# Recognizing a helical surface on a family 28 glycosyl transferase domain

A phenylalanine near the end of the target's last helix offers its aromatic ring to several binder side chains at once. It belongs to a glycosyl transferase family 28 C-terminal domain-containing protein from Eubacteriales, at a site where nonpolar helical surfaces meet more polar loops. The binder is a 63-residue miniprotein that lays its first and third helices across this site. Every structure described here is a model of the two proteins together, and every outcome is a prediction rather than a measurement.

Target sequence: MIFVTLGTQKFQMNRLVQAVDRLAAQCKESFYIQTGNSSYRPKHCEYMKFLNSEEYLQKITECSVLITHAGVGSIVSGLQADKPVIVVPRLAKYREHVDDHQRDIAEAFAQKHCVRCCMDLENLEEDIQRAKKEVFEPLDEKGGNVENIILDFMNMFSEP

Starting binder sequence: SGYLLKEFFDIAEDFITDWKMSGDKEEVKRNLKKAFKKYKKKMGPRRRKLLDLIEKELNDILN

Computed backbone of the complex, before any changes:
Amino acid sequence: MIFVTLGTQKFQMNRLVQAVDRLAAQCKESFYIQTGNSSYRPKHCEYMKFLNSEEYLQKITECSVLITHAGVGSIVSGLQADKPVIVVPRLAKYREHVDDHQRDIAEAFAQKHCVRCCMDLENLEEDIQRAKKEVFEPLDEKGGNVENIILDFMNMFSEP
Amino acid sequence: SGYLLKEFFDIAEDFITDWKMSGDKEEVKRNLKKAFKKYKKKMGPRRRKLLDLIEKELNDILN
């Protein structure tokens, strides 16, 4: 099962939900979508708007791949569970957030080789297959890799 | 657990978003301070150190 999480942001991200739903209609892969505040209702996937802590951790544990918006919390939760993580950043041009800070988050994690960044959803199926076979760098808690990644992101949040 | 850290980052991101939208820096500072205090109490020493570093960085940004 592939777990897809959009977080809890008040903005729409139907772009991702629709892309996943199209793949679910074409593929044998099982998808579960935590849609948050996005209004599109999947037709070919199980989904829930919001998950409690137990439900969320169960989906993380069960999944073979996590697909997530570029929220630091969601990314870190997947990495701490040793899951392949595909990151699709929310973009201001699609009115998915107030600015493009999530793009900077996605790029920083991808530069550390901890995640796969998917900037073009036409490539999502290929990115899923690559993520299943890819060897990712672990989130190094001892060397301060997590700390440095998070501090860089907090600095990016301050930029207009 | 990993959920507490996720929950904290989700809340902190929401406060920073509210600051960018509203510009009320003092209310956001108060809310962030409360969140750091609340979540540090629930976490072990390694994660507390992480939250201390983030809090230091956010104080520099908000000042």

## The loop edge and the end of the third helix

The first variant changes binder Thr17 to Asn. In the starting design, this first-helix threonine rests against target loop residues His97 and Val98. The variant ranks worse than the start, and its placement on the target is too uncertain to assign contacts. Asparagine lacks threonine's methyl group and branched shape, which may be what suits these loops.

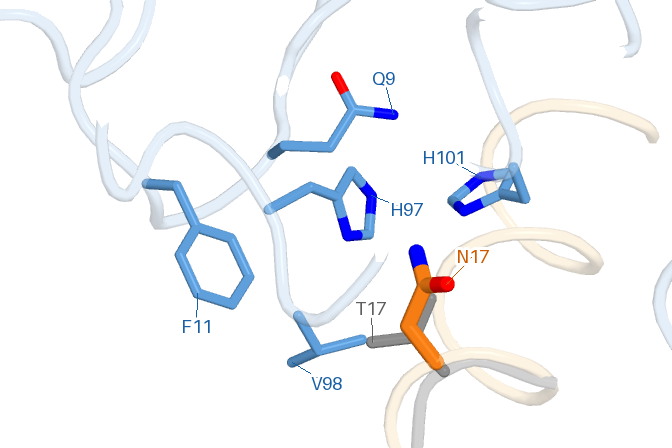
Binder Thr17 to Asn, with the old side chain in gray, the new one in orange, and target residues including Phe11, His97 and Val98 in blue. Only one of the repeated predictions is pictured each time, with dashes for its possible hydrogen bonds; the text follows the consensus of the predictions, so the two can differ.

Binder Leu5 to Ala and Ile61 to Val are made together. Leu5 only grazes target Gln80, while Ile61, near the end of the third helix, lies against target Ser158. The calculation strongly disfavors the pair and yields no reliable bound arrangement. Both changes remove nonpolar bulk, possibly loosening the binder's fold as well as the interface, but their effects cannot be separated.

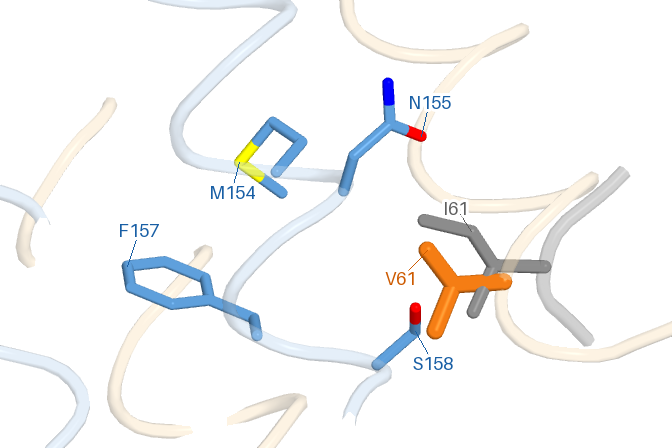
Binder Ile61 to Val, with the variant superimposed on the earlier design's pose, beside target Met154, Asn155, Phe157 and Ser158.

Changing binder Met21 to Gly removes a side chain that touches target Lys10 and Val98. This variant ranks worse than the start. Its position on the target is unresolved, but glycine plausibly costs both nonpolar contact and helix stability.

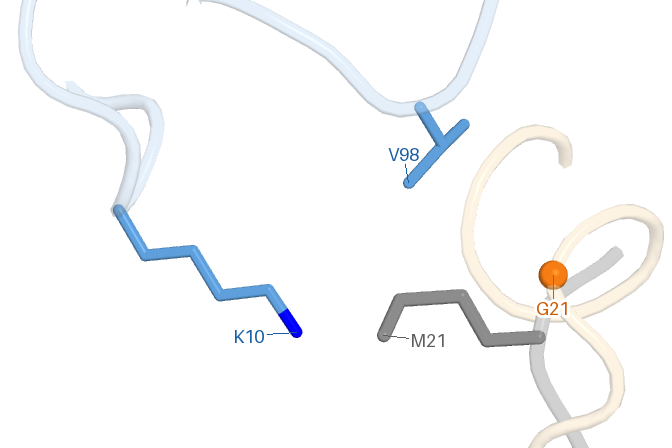
Binder Met21 to Gly, shown with target Lys10 and Val98.

The next variant changes binder Ile61 to Lys, replacing the nonpolar neighbor of target Ser158 with a long, charged side chain. It ranks far better and becomes the best design so far. Lys61 lies along target Asn155 and forms a salt bridge with target Glu159. The likely explanation is that this polar edge suits a residue that can pack with its hydrocarbon stem while offering a charge at its tip.

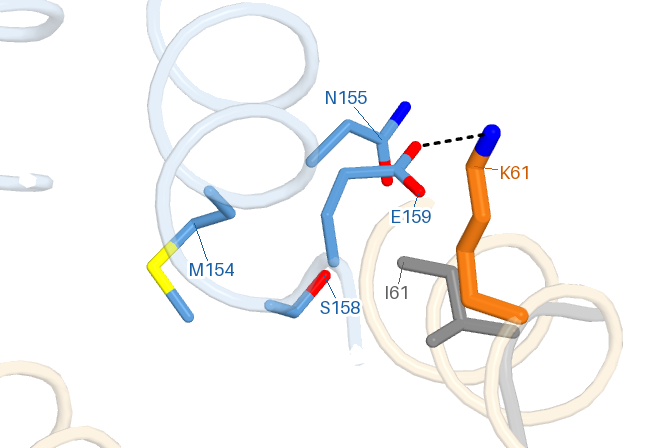
Binder Ile61 to Lys among target Met154, Asn155, Ser158 and Glu159.

## The nonpolar surface around target Ile150

With Lys61 carried forward, binder Phe9 to Ser is combined with Thr17 to Trp. In the best design so far, Phe9 contacts target Val72 and Ile150, and Thr17 contacts target Phe11 and His97. The combination is predicted to be severely damaging, and no trustworthy complex emerges. Serine may leave a nonpolar patch uncovered, or tryptophan may crowd the loops; either or both could be responsible.

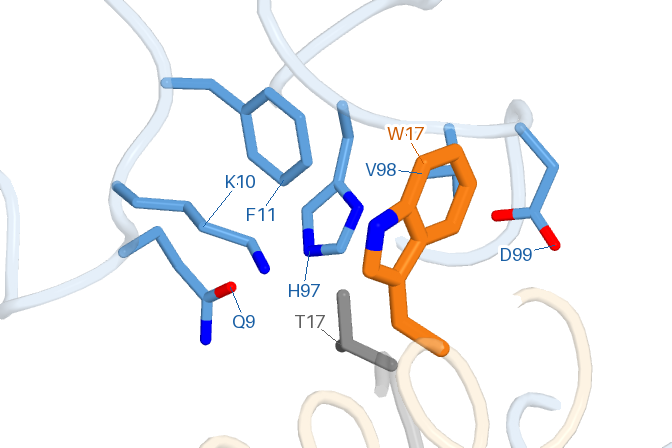
Binder Thr17 to Trp, with the variant overlaid on the earlier design's pose, near target residues including Phe11, His97 and Val98.

On the third helix, binder Leu50 to Gln and Leu53 to Gln replace leucines with polar residues of similar size. Leu50 sits against target Glu147 and Ile150, and Leu53 against target Leu151. The variant ranks far worse. Gln53 still reaches Leu151 and Gln50 still reaches Glu147, but position 50 no longer meets Ile150. Amides are probably a poor cover for this largely nonpolar stripe.

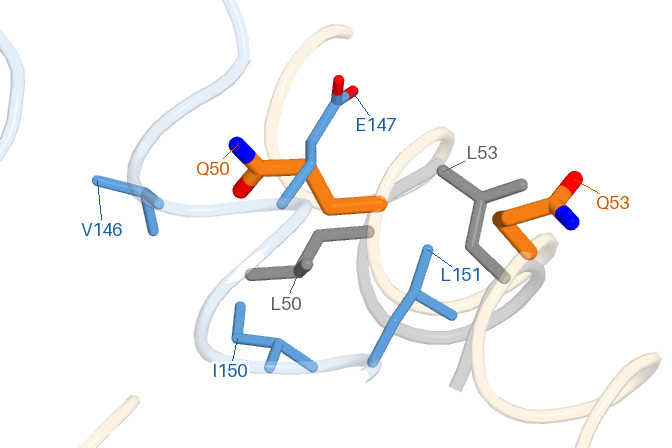
Binder Leu50 to Gln and Leu53 to Gln opposite target Val146, Glu147, Ile150 and Leu151.

Binder Leu50 to Gln is then made alone, again replacing the leucine that meets target Glu147 and Ile150. It too is strongly disfavored relative to the best design so far, so this change suffices for a large penalty. Gln50 gains a hydrogen bond to Glu147 but loses Ile150. Elsewhere, binder Leu53 parts from target Leu151, and binder Glu13 picks up target Phe153. The new hydrogen bond apparently cannot repay the lost nonpolar packing, perhaps because water already satisfies both partners when they are apart.

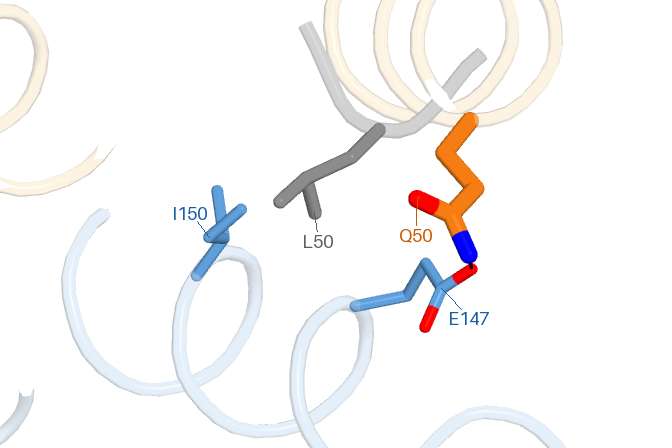
Binder Leu50 to Gln beside target Glu147 and Ile150.

## Around target Phe153 and Phe157

Binder Val28 to Leu enlarges a second-helix residue that has no consistent contact with the target. The change is favored by the calculation and is carried forward. Leu28 only brushes target Phe157, but the surrounding contacts shift. Binder Phe9 trades target Ile150 for Ile149, binder Glu13 trades target Phe157 for Met156, binder Ala12 gains target Phe153, and binder Leu50 leaves target Glu147. The benefit may therefore be indirect, with the larger side chain adjusting how the binder's helices sit on the site.

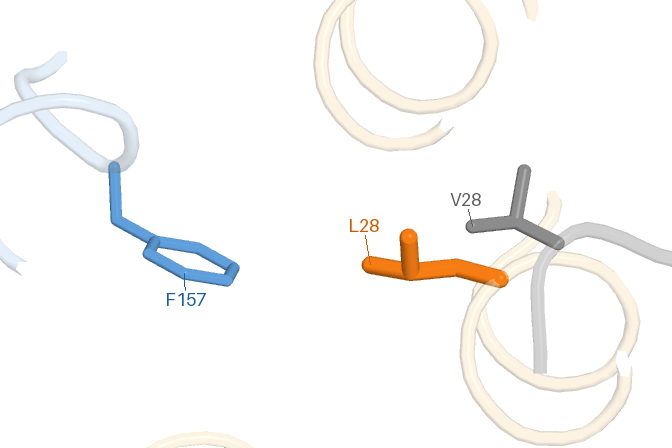
Binder Val28 to Leu, shown with target Phe157.

Next, binder Glu26 to Lys accompanies Leu58 to Ile. Glu26 makes no lasting contact with the target, whereas Leu58 nestles among target Phe153, Met154 and Phe157. The pair is predicted to be advantageous, and both changes join the best design so far. Ile58 keeps the same partners, Lys26 remains out of steady contact, and binder Glu13 gains target Phe153. A better fit at position 58 or a more favorable surface charge could contribute, but the contacts do not show which change matters.

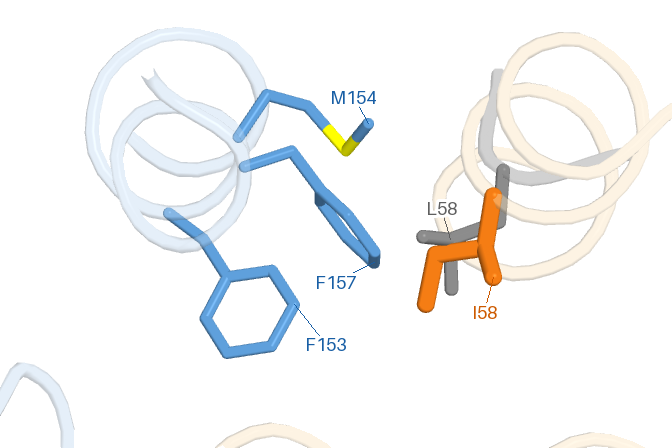
Binder Leu58 to Ile against target Phe153, Met154 and Phe157.

Binder Ile54 to Leu moves the branch point of a side chain that touches target Ile150 and Phe153. The ranking is essentially unchanged, so Ile54 stays. Leucine reaches the same residues, suggesting that this spot accepts either shape of nonpolar side chain.

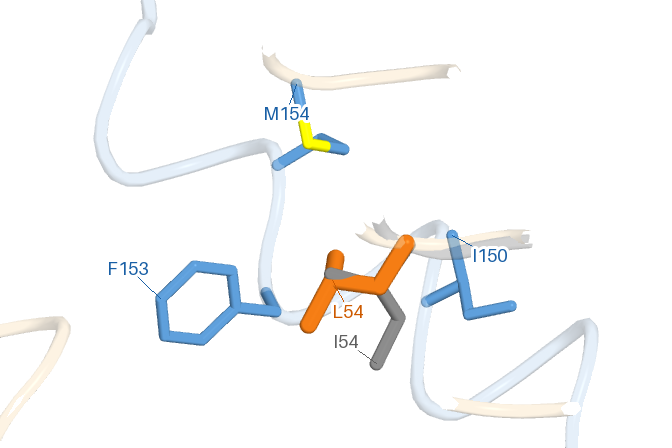
Binder Ile54 to Leu near target Ile150, Phe153 and Met154.

## Along the first helix and the rim of the site

Binder Lys6 to Ser is paired with Asp14 to Thr. Lys6 stretches across target Tyr56, Gly73 and Ser77, and Asp14 forms a hydrogen bond with target Gln9. This variant ranks far worse than the best design so far. Ser6 retains Gly73 and Ser77 but falls short of Tyr56, while Thr14 loses the hydrogen bond and merely skims target Thr8. Binder Tyr3 also loses target Ser53 and Tyr56, and binder Phe9 loses target Gly73. The start of the first helix seems to be less well seated, although neither change alone can be blamed.

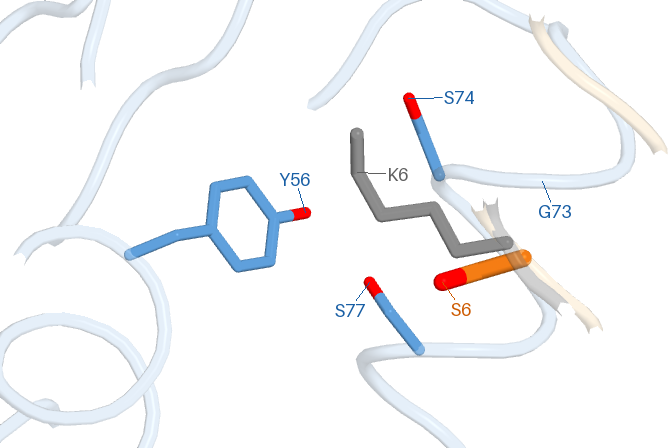
Binder Lys6 to Ser with target Tyr56, Gly73, Ser74 and Ser77.

At the far end of the binder, Leu62 to Ile alters a residue in marginal contact with target Phe157. The change is predicted to be tolerated, with no clear gain, and Leu62 is kept. Ile62 rests more fully against the ring, but extra contact at this edge appears to add little.

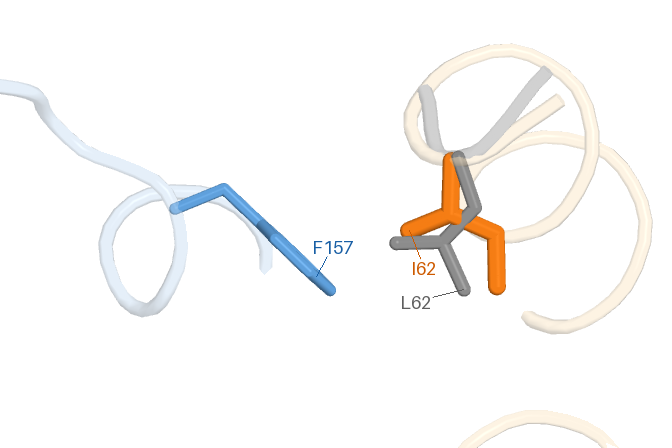
Binder Leu62 to Ile next to target Phe157.

Binder Asp14 to Glu lengthens the acidic side chain that hydrogen bonds to target Gln9. The variant ranks about level with the best design so far and is not adopted. Glu14 has no persistent target partner, and binder Glu57 loses its contact with target Ile150. The bond to Gln9 thus looks dispensable, at least when position 14 stays acidic.

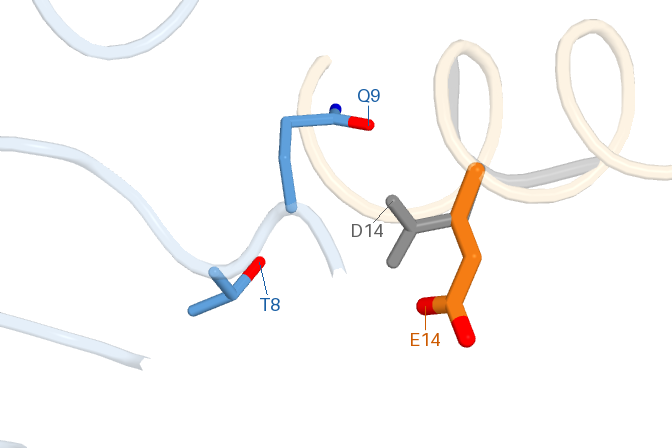
Binder Asp14 to Glu near target Thr8 and Gln9.

Binder Lys6 to Asn replaces, on its own, the side chain spanning target Tyr56, Gly73 and Ser77. The calculation disfavors it heavily. No dependable binding geometry is available to inspect, but the result agrees with that of the serine-containing variant. Position 6 probably needs lysine's reach to lie against the tyrosine ring, though its charge and its preference for helices may also count.

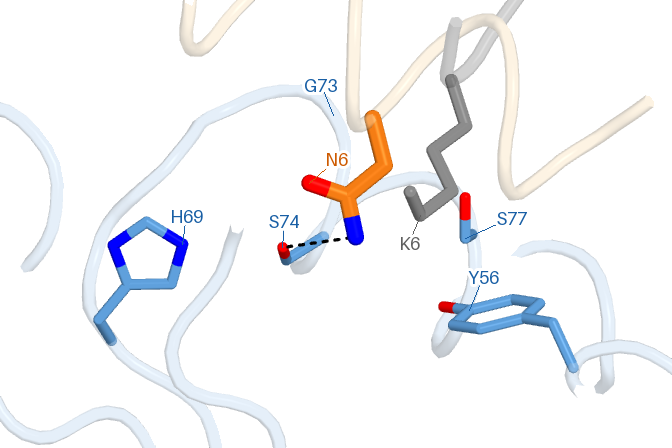
Binder Lys6 to Asn among target residues including Tyr56, Gly73 and Ser77.

## Between target Phe11 and His97

Binder Thr17 to Ile puts a wholly nonpolar side chain where threonine meets target Phe11 and His97. The ranking hardly moves, and Thr17 remains. Ile17 keeps both partners and adds target Gln9 and Met156. Threonine's hydroxyl therefore seems unnecessary, and the wider contact brings no evident reward.

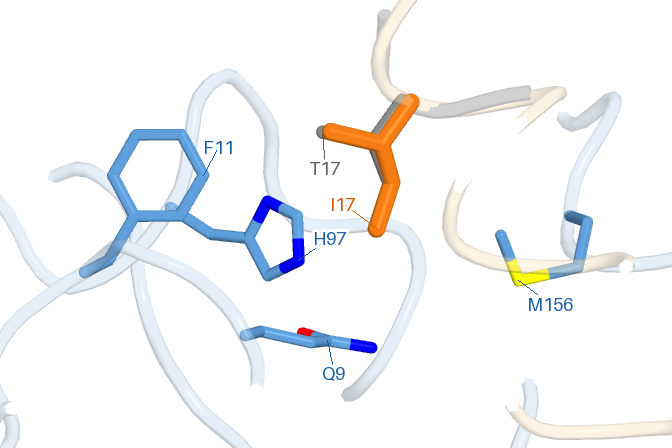
Binder Thr17 to Ile with target Gln9, Phe11, His97 and Met156.

Binder Thr17 to Gln offers the same target neighbors, Phe11 and His97, a longer polar side chain. This change is predicted to be highly damaging. Gln17 touches both and even forms a hydrogen bond to His97, but binder Glu13 loses target Phe153 and binder Trp19 loses target Phe157. Accommodating glutamine may disturb the packing on those rings. Taken together, the variants at position 17 suggest a preference for a compact side chain branched at its beta carbon, a shape that threonine and isoleucine share and that asparagine, glutamine and tryptophan lack.

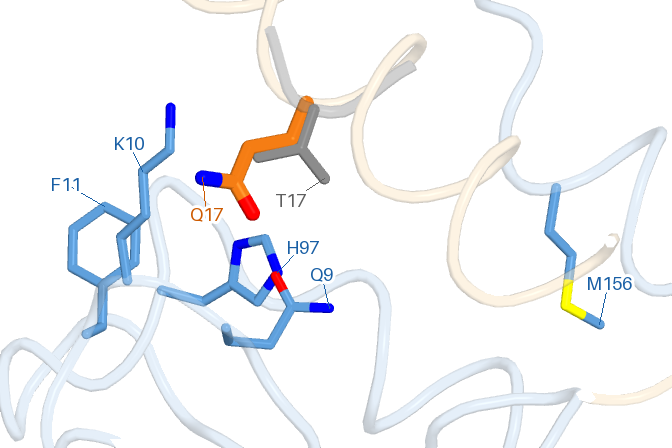
Binder Thr17 to Gln among target residues including Phe11, His97 and Met156.

## The interface as a whole

The best design overall carries Glu26 to Lys, Val28 to Leu, Leu58 to Ile and Ile61 to Lys. It ranks far better than the start, and its interface is modeled with confidence.

Final binder sequence: SGYLLKEFFDIAEDFITDWKMSGDKKELKRNLKKAFKKYKKKMGPRRRKLLDLIEKEINDKLN

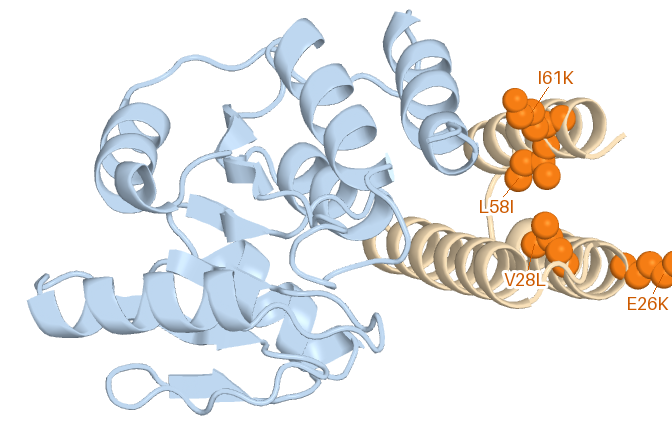
The whole final complex, with the target in pale blue, the binder in pale orange, and side chains that differ from the start as orange spheres.

The predictions favor a binder that covers the target's last helix with nonpolar side chains. On the binder's third helix, Leu50 meets target Val146 and Ile150, isoleucine or leucine at 54 meets Ile150 and Phe153, and Ile58 meets Phe153, Met154 and Phe157. From the first helix, binder Phe9, Ala12 and Ile16 close around target Phe153, while Trp19 touches Phe157. Behind this face, leucine is preferred to valine at binder position 28.

Toward the edges, the calculation favors lysine at binder positions 6 and 61. Lys6 lies with Tyr3 against target Tyr56. Lys61 rests on target Met154 and Phe157 in the final model, without its earlier salt bridge, so its value may lie as much in its long, flexible stem as in its charge. At the target loops, the favored arrangement has threonine or isoleucine at binder position 17 and Met21 against target Val98, alongside a salt bridge from binder Lys20 to target Asp99 that no variant tests.

The predictions argue against shortening Lys6, reducing Met21 to glycine, or placing an amide side chain at binder position 17 or 50. On this surface they favor keeping nonpolar packing intact over trading it for a new hydrogen bond.